The target is a Crp-like helix-turn-helix protein from Nocardiopsis.

Target sequence: MTVITVEEYSFFQAQELALVLPLFRLSATEYDVWNTLLGHMAHGGRVPLSRADLAQRLNIKPEVVSRATGRLRELGLIWRLNRSLWQINPQIAFKGTAAEWTEAINTTPDDVPEIPLPDYKVRPPRRTITARHRHLEPVD

Starting nanobody, numbered sequentially along the chain: EVQLVESGGGLVQAGGSLRLSCAASGSISRNSGLGWYRQAPGKQRVVVASILGLFMTLYSNSVKGRFTISRDNAKNTVYLQMNSLKPEDTAVYYCWLFQGKNKDYWGQGTQVTVSS

Modelled complex:
């Protein structure tokens, strides 16, 4: 059985992920939460940490964790399986076999948004645009 | 309703190279699983190489460093570059496309025969 492991993907996946993540415009806290989840990923792409665990590990308030995980969920990078278990989007990262990967994709909730990977050669300009800007375009 | 058409198989001497192509009808989502499997006589079909999701690449240990999988989204085509071929690479090679929600598609297969 061939297993997709962190070692098999570490160099190539790390390079591609590093090129993609800035396109999401994550805050410093959101990056910290994202990297904590990746670092604790178990078999099946699942992360057995509660929001309280994240708050304790990062030494931040629970409401800050809630906002950060909420943003990561909105972007489709993670979703919640229960109060103490996260699924990292198997399109982005995964630990397991190819067969396990197909099962993870088959059980992805229907409401998970497609990962927005625009074909940019240059990262678009940062703006102070948010959902509440008066001429709003959705932040993608 | 995706159709997959493989090409590029044939007979080659050990140490040689072949490039397999698999053209898909219609667009291939970048969220798809794409790959090559092979089946030697009397054996089960097994994975050779795949691209899973956006950028995760899997190779079986027997082909690492010799085979390279790639995709061309503009042409809806996946490739398998096979270098340093060995007689044990002899098999029927199948293109695989997985579009999620149990939507698997397979090509008809292309024979690769590596003579000693």
């Amino acid at each position: 059985m061939t297993v997709i492991t962190v070692e098999e993907y570490s160099f190539f996946q790390a390079q591609e992920l590093a090129l993609v993540l800035p396109l999401f415009r994550l805050s410093a806290t959101e990056y910290d939460v994202w990297n904590t989840l990746l670092g604790h990923m178990a078999h099946g792409g699942r992360v057995p940490l509660s929001r309280a665990d994240l708050a304790q590990r990062l030494n931040i308030k629970p409401e800050v964790v809630s906002r950060a995980t909420g943003r990561l969920r909105e972007l489709g990078l993670i979703w919640r399986l229960n109060r103490s278990l996260w699924q990292i989007n198997p399109q982005i990262a995964f630990k397991g076999t190819a067969a396990e990967w197909t099962e993870a994709i088959n059980t992805t909730p229907d409401d998970v948004p497609e990962i927005p990977l625009p074909d940019y050669k240059v990262r678009p300009p940062r703006r102070t645009i948010t959902a509440r800007h008066r001429h709003l375009e959705p932040v993608d | 309703e995706v159709q997959l058409v493989e090409s590029g198989g044939g007979l080659v001497q050990a140490g040689g190279s072949l490039r397999l192509s698999c053209a898909a009808s219609g667009s291939i989502s970048r969220n798809s699983g794409l790959g090559w499997y092979r089946q030697a006589p009397g054996k089960q079909r097994v994975v050779v190489a795949s691209i899973l999701g956006l950028f995760m690449t899997l190779y079986s240990n027997s082909v690492k460093g010799r085979f390279t999988i790639s995709r061309d989204n503009a042409k809806n085509t996946v490739y398998l570059q096979m270098n340093s071929l060995k007689p044990e690479d002899t098999a029927v090679y199948y293109c695989w496309l997985f579009q999620g929600k149990n939507k698997d598609y397979w090509g008809q297969g292309t024979q690769v025969t590596v003579s000693s």

All structures and outcomes here are computed predictions of interface quality, and none has been checked by experiment.

The binder mutant p.Arg30Gly/p.Thr57Ile is neither favored nor disfavored by the calculation, so the starting design stays. In CDR1, Arg30 forms a salt bridge with target Glu114, hydrogen-bonds to the backbone of Ile115 and rests against Leu117. Glycine keeps only a faint contact with Leu117. In CDR2, Thr57 grazes target Phe12, while isoleucine finds no lasting partner. The pose shifts, and binder Lys101 loses its hydrogen bond to the backbone of target Thr108. The arginine's polar contacts look valuable, yet they appear dispensable in this combination.

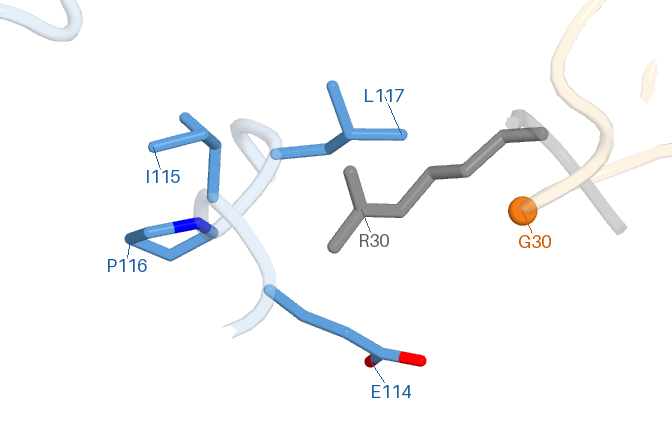
The p.Arg30Gly change near target Glu114, Ile115 and Leu117, with the old side chain in gray, the new one in orange and target residues in blue. In every panel, a dashed line is a polar contact in that particular model; a bond that most other predictions lack is treated as absent in the text.

The mutant p.Leu58Phe/p.Phe98Tyr is disfavored relative to the starting design and is dropped. Leu58 in CDR2 only brushes target Tyr9, whereas Phe98 in CDR3 lies against target Trp101, Thr102 and Ile105. With both side chains enlarged, the binder can no longer be placed with confidence. The new ring or the added hydroxyl may crowd the interface, but there is no reliable structure to show which.

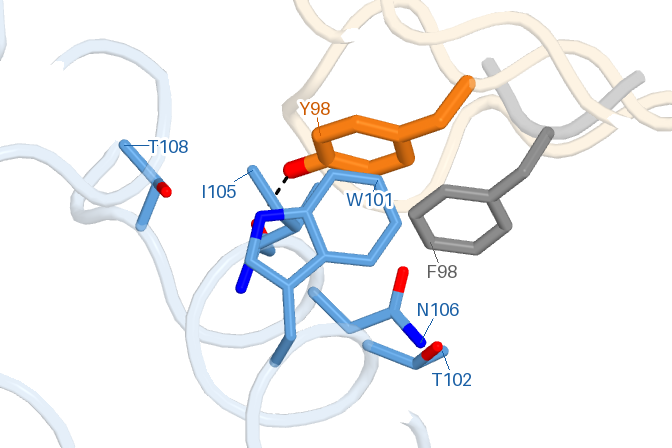
The p.Phe98Tyr change beside target Trp101, Thr102, Ile105 and Asn106.

The calculation favors p.Leu52Ser/p.Leu54Phe, which becomes the best design so far. Both changes lie in CDR2. Leu52 touches target Trp101; serine keeps that contact, meets Gln91 and hydrogen-bonds to its backbone. Leu54 contacts target Gln91 and Leu117, with a main-chain hydrogen bond to the former. Phenylalanine gives up that bond but spreads across target Ala14, Glu16, Leu17, Ile92, Ile115 and Leu117, a largely nonpolar patch well suited to an aromatic ring.

The pose shifts as well. Binder Val47 now meets target Ala98 and Ala99, and binder Ser50 meets Trp101, while binder Arg30, Phe55 and Phe98 each give up some contact. A small polar residue at 52 and a broad hydrophobic one at 54 plausibly complement each other, although their shares of the gain cannot be separated.

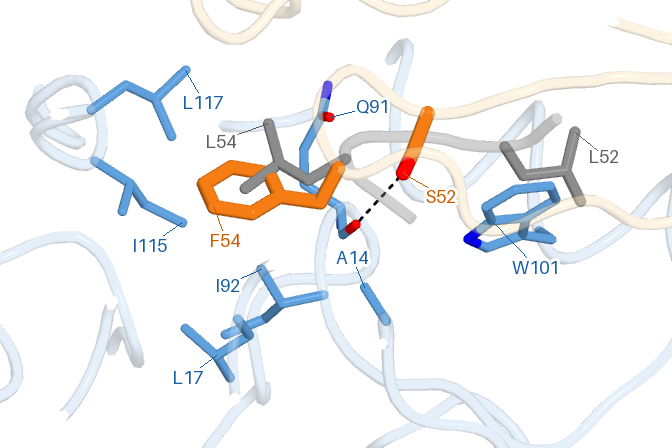
The p.Leu54Phe and p.Leu52Ser changes among target Ala14, Leu17, Gln91, Ile92, Trp101, Ile115 and Leu117.

The mutant p.Ser52Gln/p.Gly53Ile is strongly disfavored and is discarded. In the best design so far, binder Ser52 and the backbone of Gly53 both hydrogen-bond to target Gln91. After the changes, no dependable pose emerges. This stretch of CDR2 probably lies too close to the target for a longer side chain next to a branched one, and replacing glycine may also restrict the loop's shape.

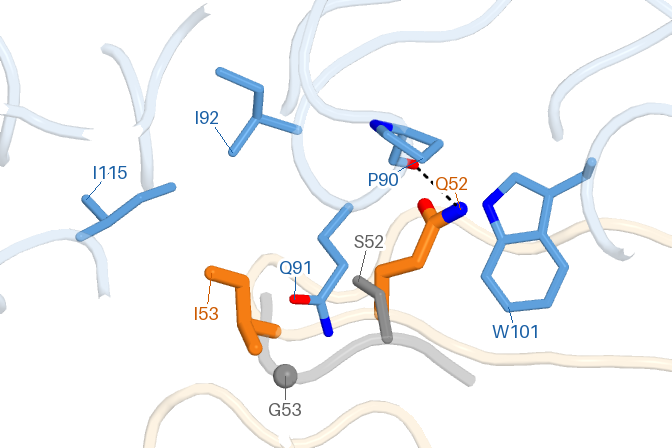
The p.Ser52Gln and p.Gly53Ile changes near target Pro90, Gln91, Ile92 and Trp101.

With p.Asn31Gly/p.Ser32Gly, the calculation again prefers the best design so far, and the mutant is set aside. Asn31 in CDR1 hydrogen-bonds through its backbone to target Gln91, lies against Glu114 and Ile115, and bonds to the Ile115 backbone. Ser32 makes only marginal contact with Gln91. The mutant's placement is uncertain. Adjacent glycines remove the asparagine side chain and may leave the loop too flexible to present its backbone to the target.

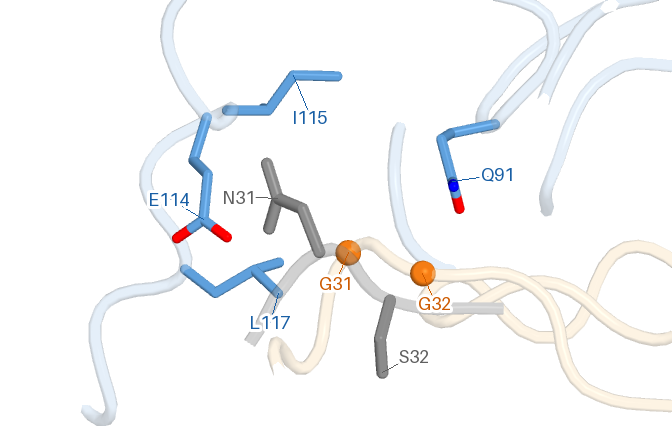
The p.Asn31Gly and p.Ser32Gly changes near target Gln91, Glu114 and Ile115.

The mutant p.Ser52Asp/p.Phe98Asp is heavily disfavored by the calculation and is not kept. Binder Ser52 sits between target Gln91 and Trp101, and binder Phe98 now covers target Thr102, Ile105 and Asn106. With the aspartates, no convincing complex is predicted. Neither site offers a positive partner to offset the cost of burying a carboxylate. At 52, aspartate also cannot normally donate a hydrogen bond to a backbone carbonyl as serine can.

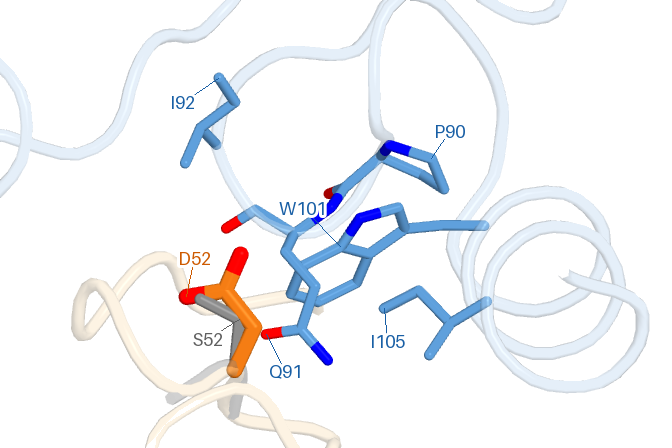
The p.Ser52Asp change, with the mutant laid onto the earlier design's pose, near target Gln91, Trp101 and Ile105.

The mutant p.Leu58Ala/p.Asp104His is favored and takes over as the best design so far. In CDR2, alanine keeps the contacts that Leu58 makes with target Ala98 and Trp101, so the extra bulk seems unnecessary. In CDR3, Asp104 scarcely reaches target Asn106, whereas histidine settles against it. The pose moves, bringing binder Tyr37 against target Thr102, binder Ser50 into a hydrogen bond with that threonine, and binder Phe98 against target Thr108. Binder Lys101 loses its hold on target Thr108 and Asp110. The pair may let the binder sit more snugly on the helix carrying Trp101 and Thr102.

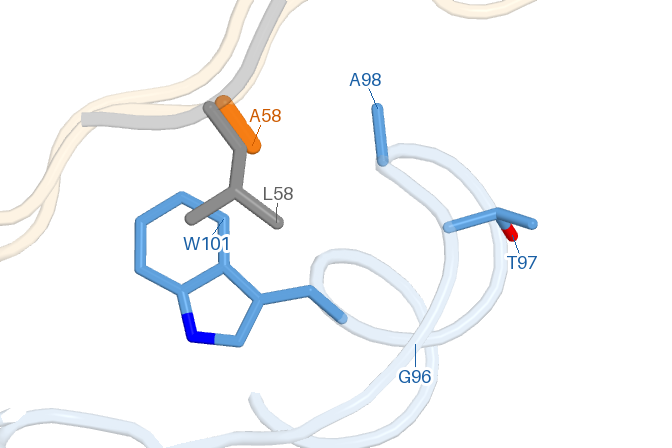
The p.Leu58Ala change beside target Ala98 and Trp101.

The calculation disfavors p.Asn31Gly/p.His104Glu, and neither change is carried forward. Binder Gly31 retains the backbone hydrogen bond to target Gln91 but loses the asparagine's contacts with Glu114 and Ile115. Binder Glu104 only skims target Asn106. Elsewhere in the binder, Lys101 recovers its contacts with target Thr108 and Asp110, but Ser32 loses a backbone bond to Gln91, Tyr37 leaves Thr102 and Phe98 leaves Thr108. Both mutants lacking Asn31 are disfavored, which suggests that its side chain helps anchor CDR1.

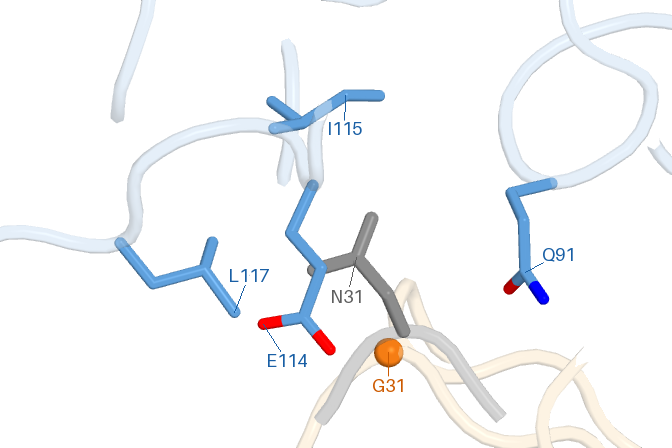
The p.Asn31Gly change near target Gln91, Glu114 and Ile115.

The mutant p.Ser52Phe/p.Tyr59Phe is disfavored by a wide margin and is rejected, with no trustworthy pose. Binder Tyr59 hardly meets target Ala98 and loses only a hydroxyl. At binder position 52, a large ring replaces the serine tucked against target Gln91 and Trp101 and removes its hydrogen bond. That makes 52 the likelier cause. Leucine is accommodated there in the starting pose, but the shifted pose may leave less room.

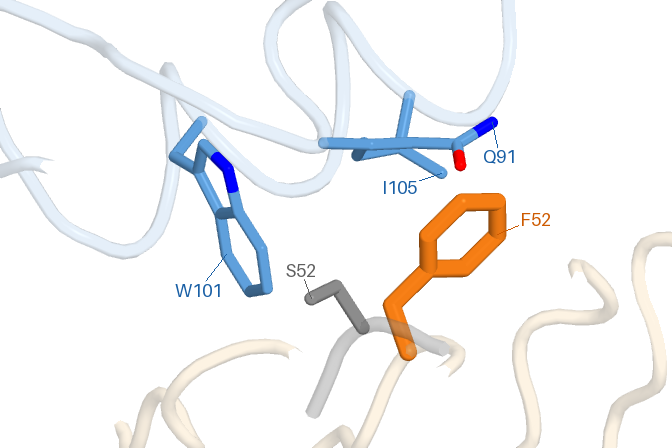
The p.Ser52Phe change near target Gln91, Trp101 and Ile105.

The calculation strongly favors p.Phe98Ser/p.His104Glu, making it the best design so far. Binder Phe98 leans on target Ile105, Asn106 and Thr108. Serine trades that broad contact for a hydrogen bond and close contact with Asn106, whose amide suits a hydroxyl partner. Binder Glu104 lies against Asn106, as histidine does. Binder Lys101 gains main-chain hydrogen bonds with target Asn106 and Thr108. Binder Tyr37 now hydrogen-bonds to target Thr102 in place of Ser50, and binder Arg30 loses a salt bridge with target Glu16.

Removing the ring may let CDR3 align its backbone with the end of the target helix. Because Glu104 also appears in a disfavored mutant, the serine is the more tempting explanation, but it is never tested alone.

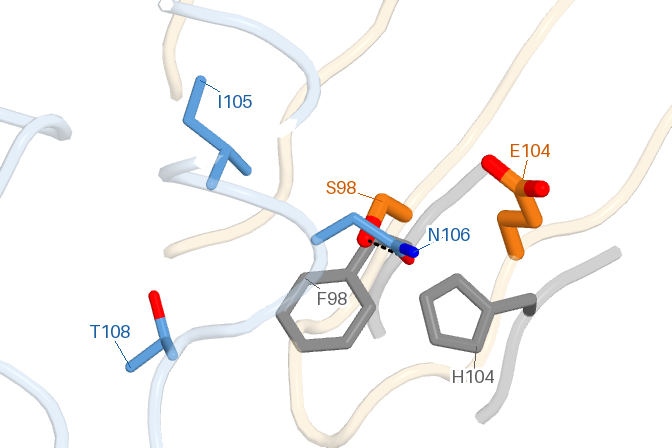
The p.Phe98Ser and p.His104Glu changes beside target Ile105, Asn106 and Thr108.

The mutant p.Gly53Ala/p.Ser98Pro is sharply disfavored and goes no further. Binder Ala53 preserves the backbone hydrogen bond to target Gln91. Binder Pro98 touches target Ile105 and Asn106 but lacks the serine's hydrogen bond, and binder Asn102 slips away from target Thr107. These losses look modest for so large an effect. Backbone strain from adding a proline or removing a glycine may contribute.

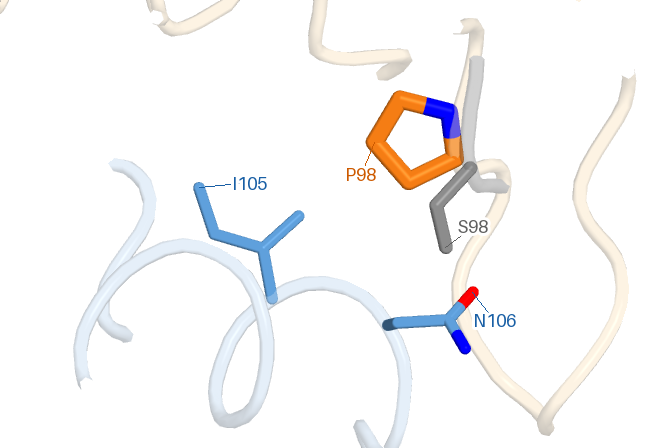
The p.Ser98Pro change beside target Ile105 and Asn106.

The mutant p.Ser50Asp/p.Gly100Asn is also strongly disfavored by the calculation and is abandoned. Locally it looks promising. Binder Asp50 keeps the serine's contact with target Trp101 and adds a hydrogen bond to Thr102. Binder Asn100 presses against target Thr108, which glycine only approaches, and binder Glu104 gains a hydrogen bond to target Asn106. However, the binder loses the bond from Tyr37 to Thr102, the main-chain bond from Lys101 to Asn106, and the packing of Asn31 on Ile115. The new contacts may displace better ones, and burying a charge beside Trp101 is probably costly.

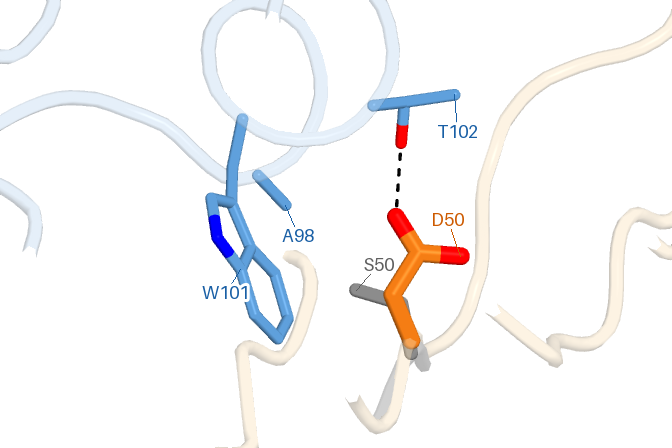
The p.Ser50Asp change near target Ala98, Trp101 and Thr102.

The calculation is essentially indifferent to p.Phe55Lys/p.Asn102Ser, so the best design so far stands. In CDR2, lysine retains the contact of Phe55 with target Glu16 and adds a salt bridge to it. In CDR3, Ser102 keeps the main-chain hydrogen bond with target Asn106 but loses the asparagine's contact with Thr107, while binder Lys103 gains a backbone bond to Asn106. Gains and losses may cancel, or these side chains may matter little.

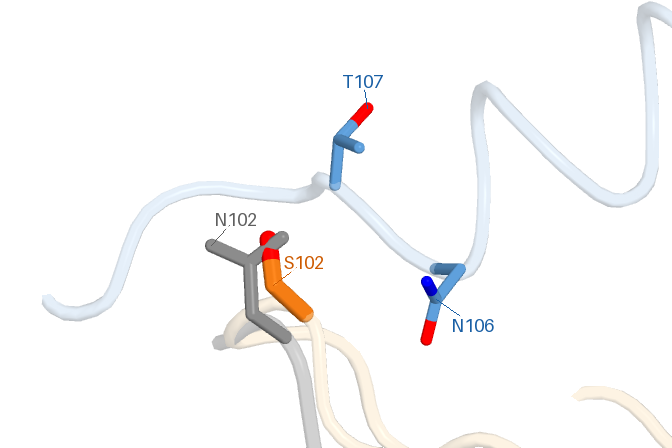
The p.Asn102Ser change beside target Asn106 and Thr107.

The mutant p.Arg30Glu/p.Ser52Asp is markedly disfavored and is not retained. Binder Arg30 by now only rests on target Leu117, while binder Ser52 still bonds to the backbone of target Gln91. The mutant has no well-defined pose, like every other mutant that replaces Ser52. A charge buried at 52 is a plausible cause, although glutamate at 30 could also be repelled by target Glu16 and Glu114.

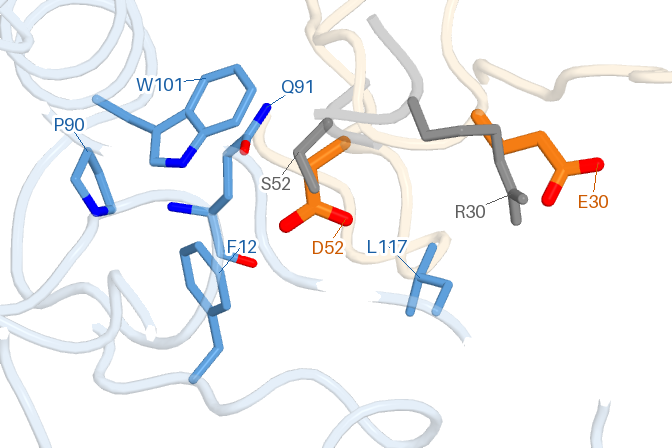
The p.Ser52Asp and p.Arg30Glu changes near target Gln91, Trp101 and Leu117.

The mutant p.Arg30Gln/p.Glu104Tyr is disfavored, leaving the best design so far in place. Binder Gln30 still touches target Leu117, and binder Tyr104 still touches target Asn106. Binder Tyr37 keeps contact with target Thr102 but yields its hydrogen bond to binder Ser50, and binder Asn102 loses target Thr107. These small rearrangements do not clearly explain the outcome.

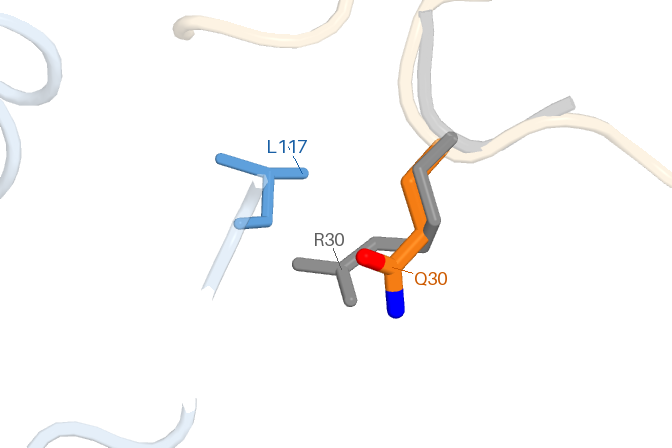
The p.Arg30Gln change beside target Leu117.

The best design overall is p.Leu52Ser/p.Leu54Phe/p.Leu58Ala/p.Phe98Ser/p.Asp104Glu. The calculation strongly favors it over the starting design and predicts its interface with confidence.

Final sequence: EVQLVESGGGLVQAGGSLRLSCAASGSISRNSGLGWYRQAPGKQRVVVASISGFFMTAYSNSVKGRFTISRDNAKNTVYLQMNSLKPEDTAVYYCWLSQGKNKEYWGQGTQVTVSS

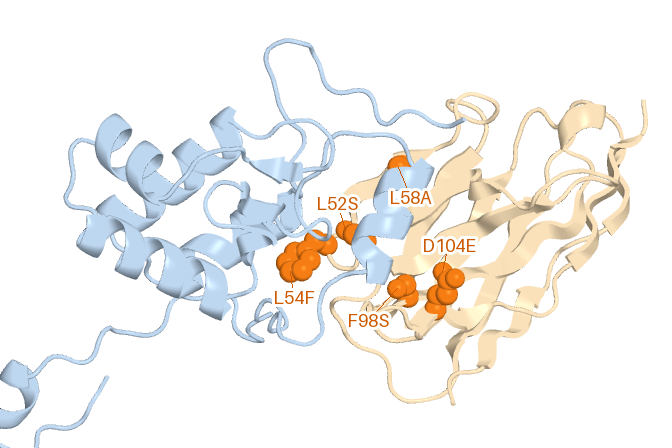
The final complex, with the target in pale blue, the binder in pale orange and side chains that differ from the start as orange spheres.

Against this target, the predictions favor a hydrophobic anchor surrounded by small residues and backbone hydrogen bonds, though the paired changes make each position's role an inference. Binder Phe54 covers the patch around target Leu17, Ile92, Ile115 and Leu117, and binder Met56 lies against target Phe12, Ile92 and Trp101. Target Gln91 is best met by a small hydroxyl at binder position 52 and the backbone of residues 31, 32 and 53, with Asn31 also holding target Ile115. Along the target helix, the favored arrangement has compact binder Ser50 and Ala58 against Trp101, binder Tyr37 bonded to Thr102, and binder Ser98 bonded to Asn106. The backbone of binder residues 101 and 102 pairs with target Asn106, and that of 101 with Thr108 too.

The predictions argue against bulk or charge in place of binder Ser52, aspartate at 50 or 98, proline at 98, glycine at 31, and side chains in place of Gly53 or Gly100. Salt bridges from binder positions 30 and 55 appear to matter less than a close fit around target Gln91, Trp101 and Asn106.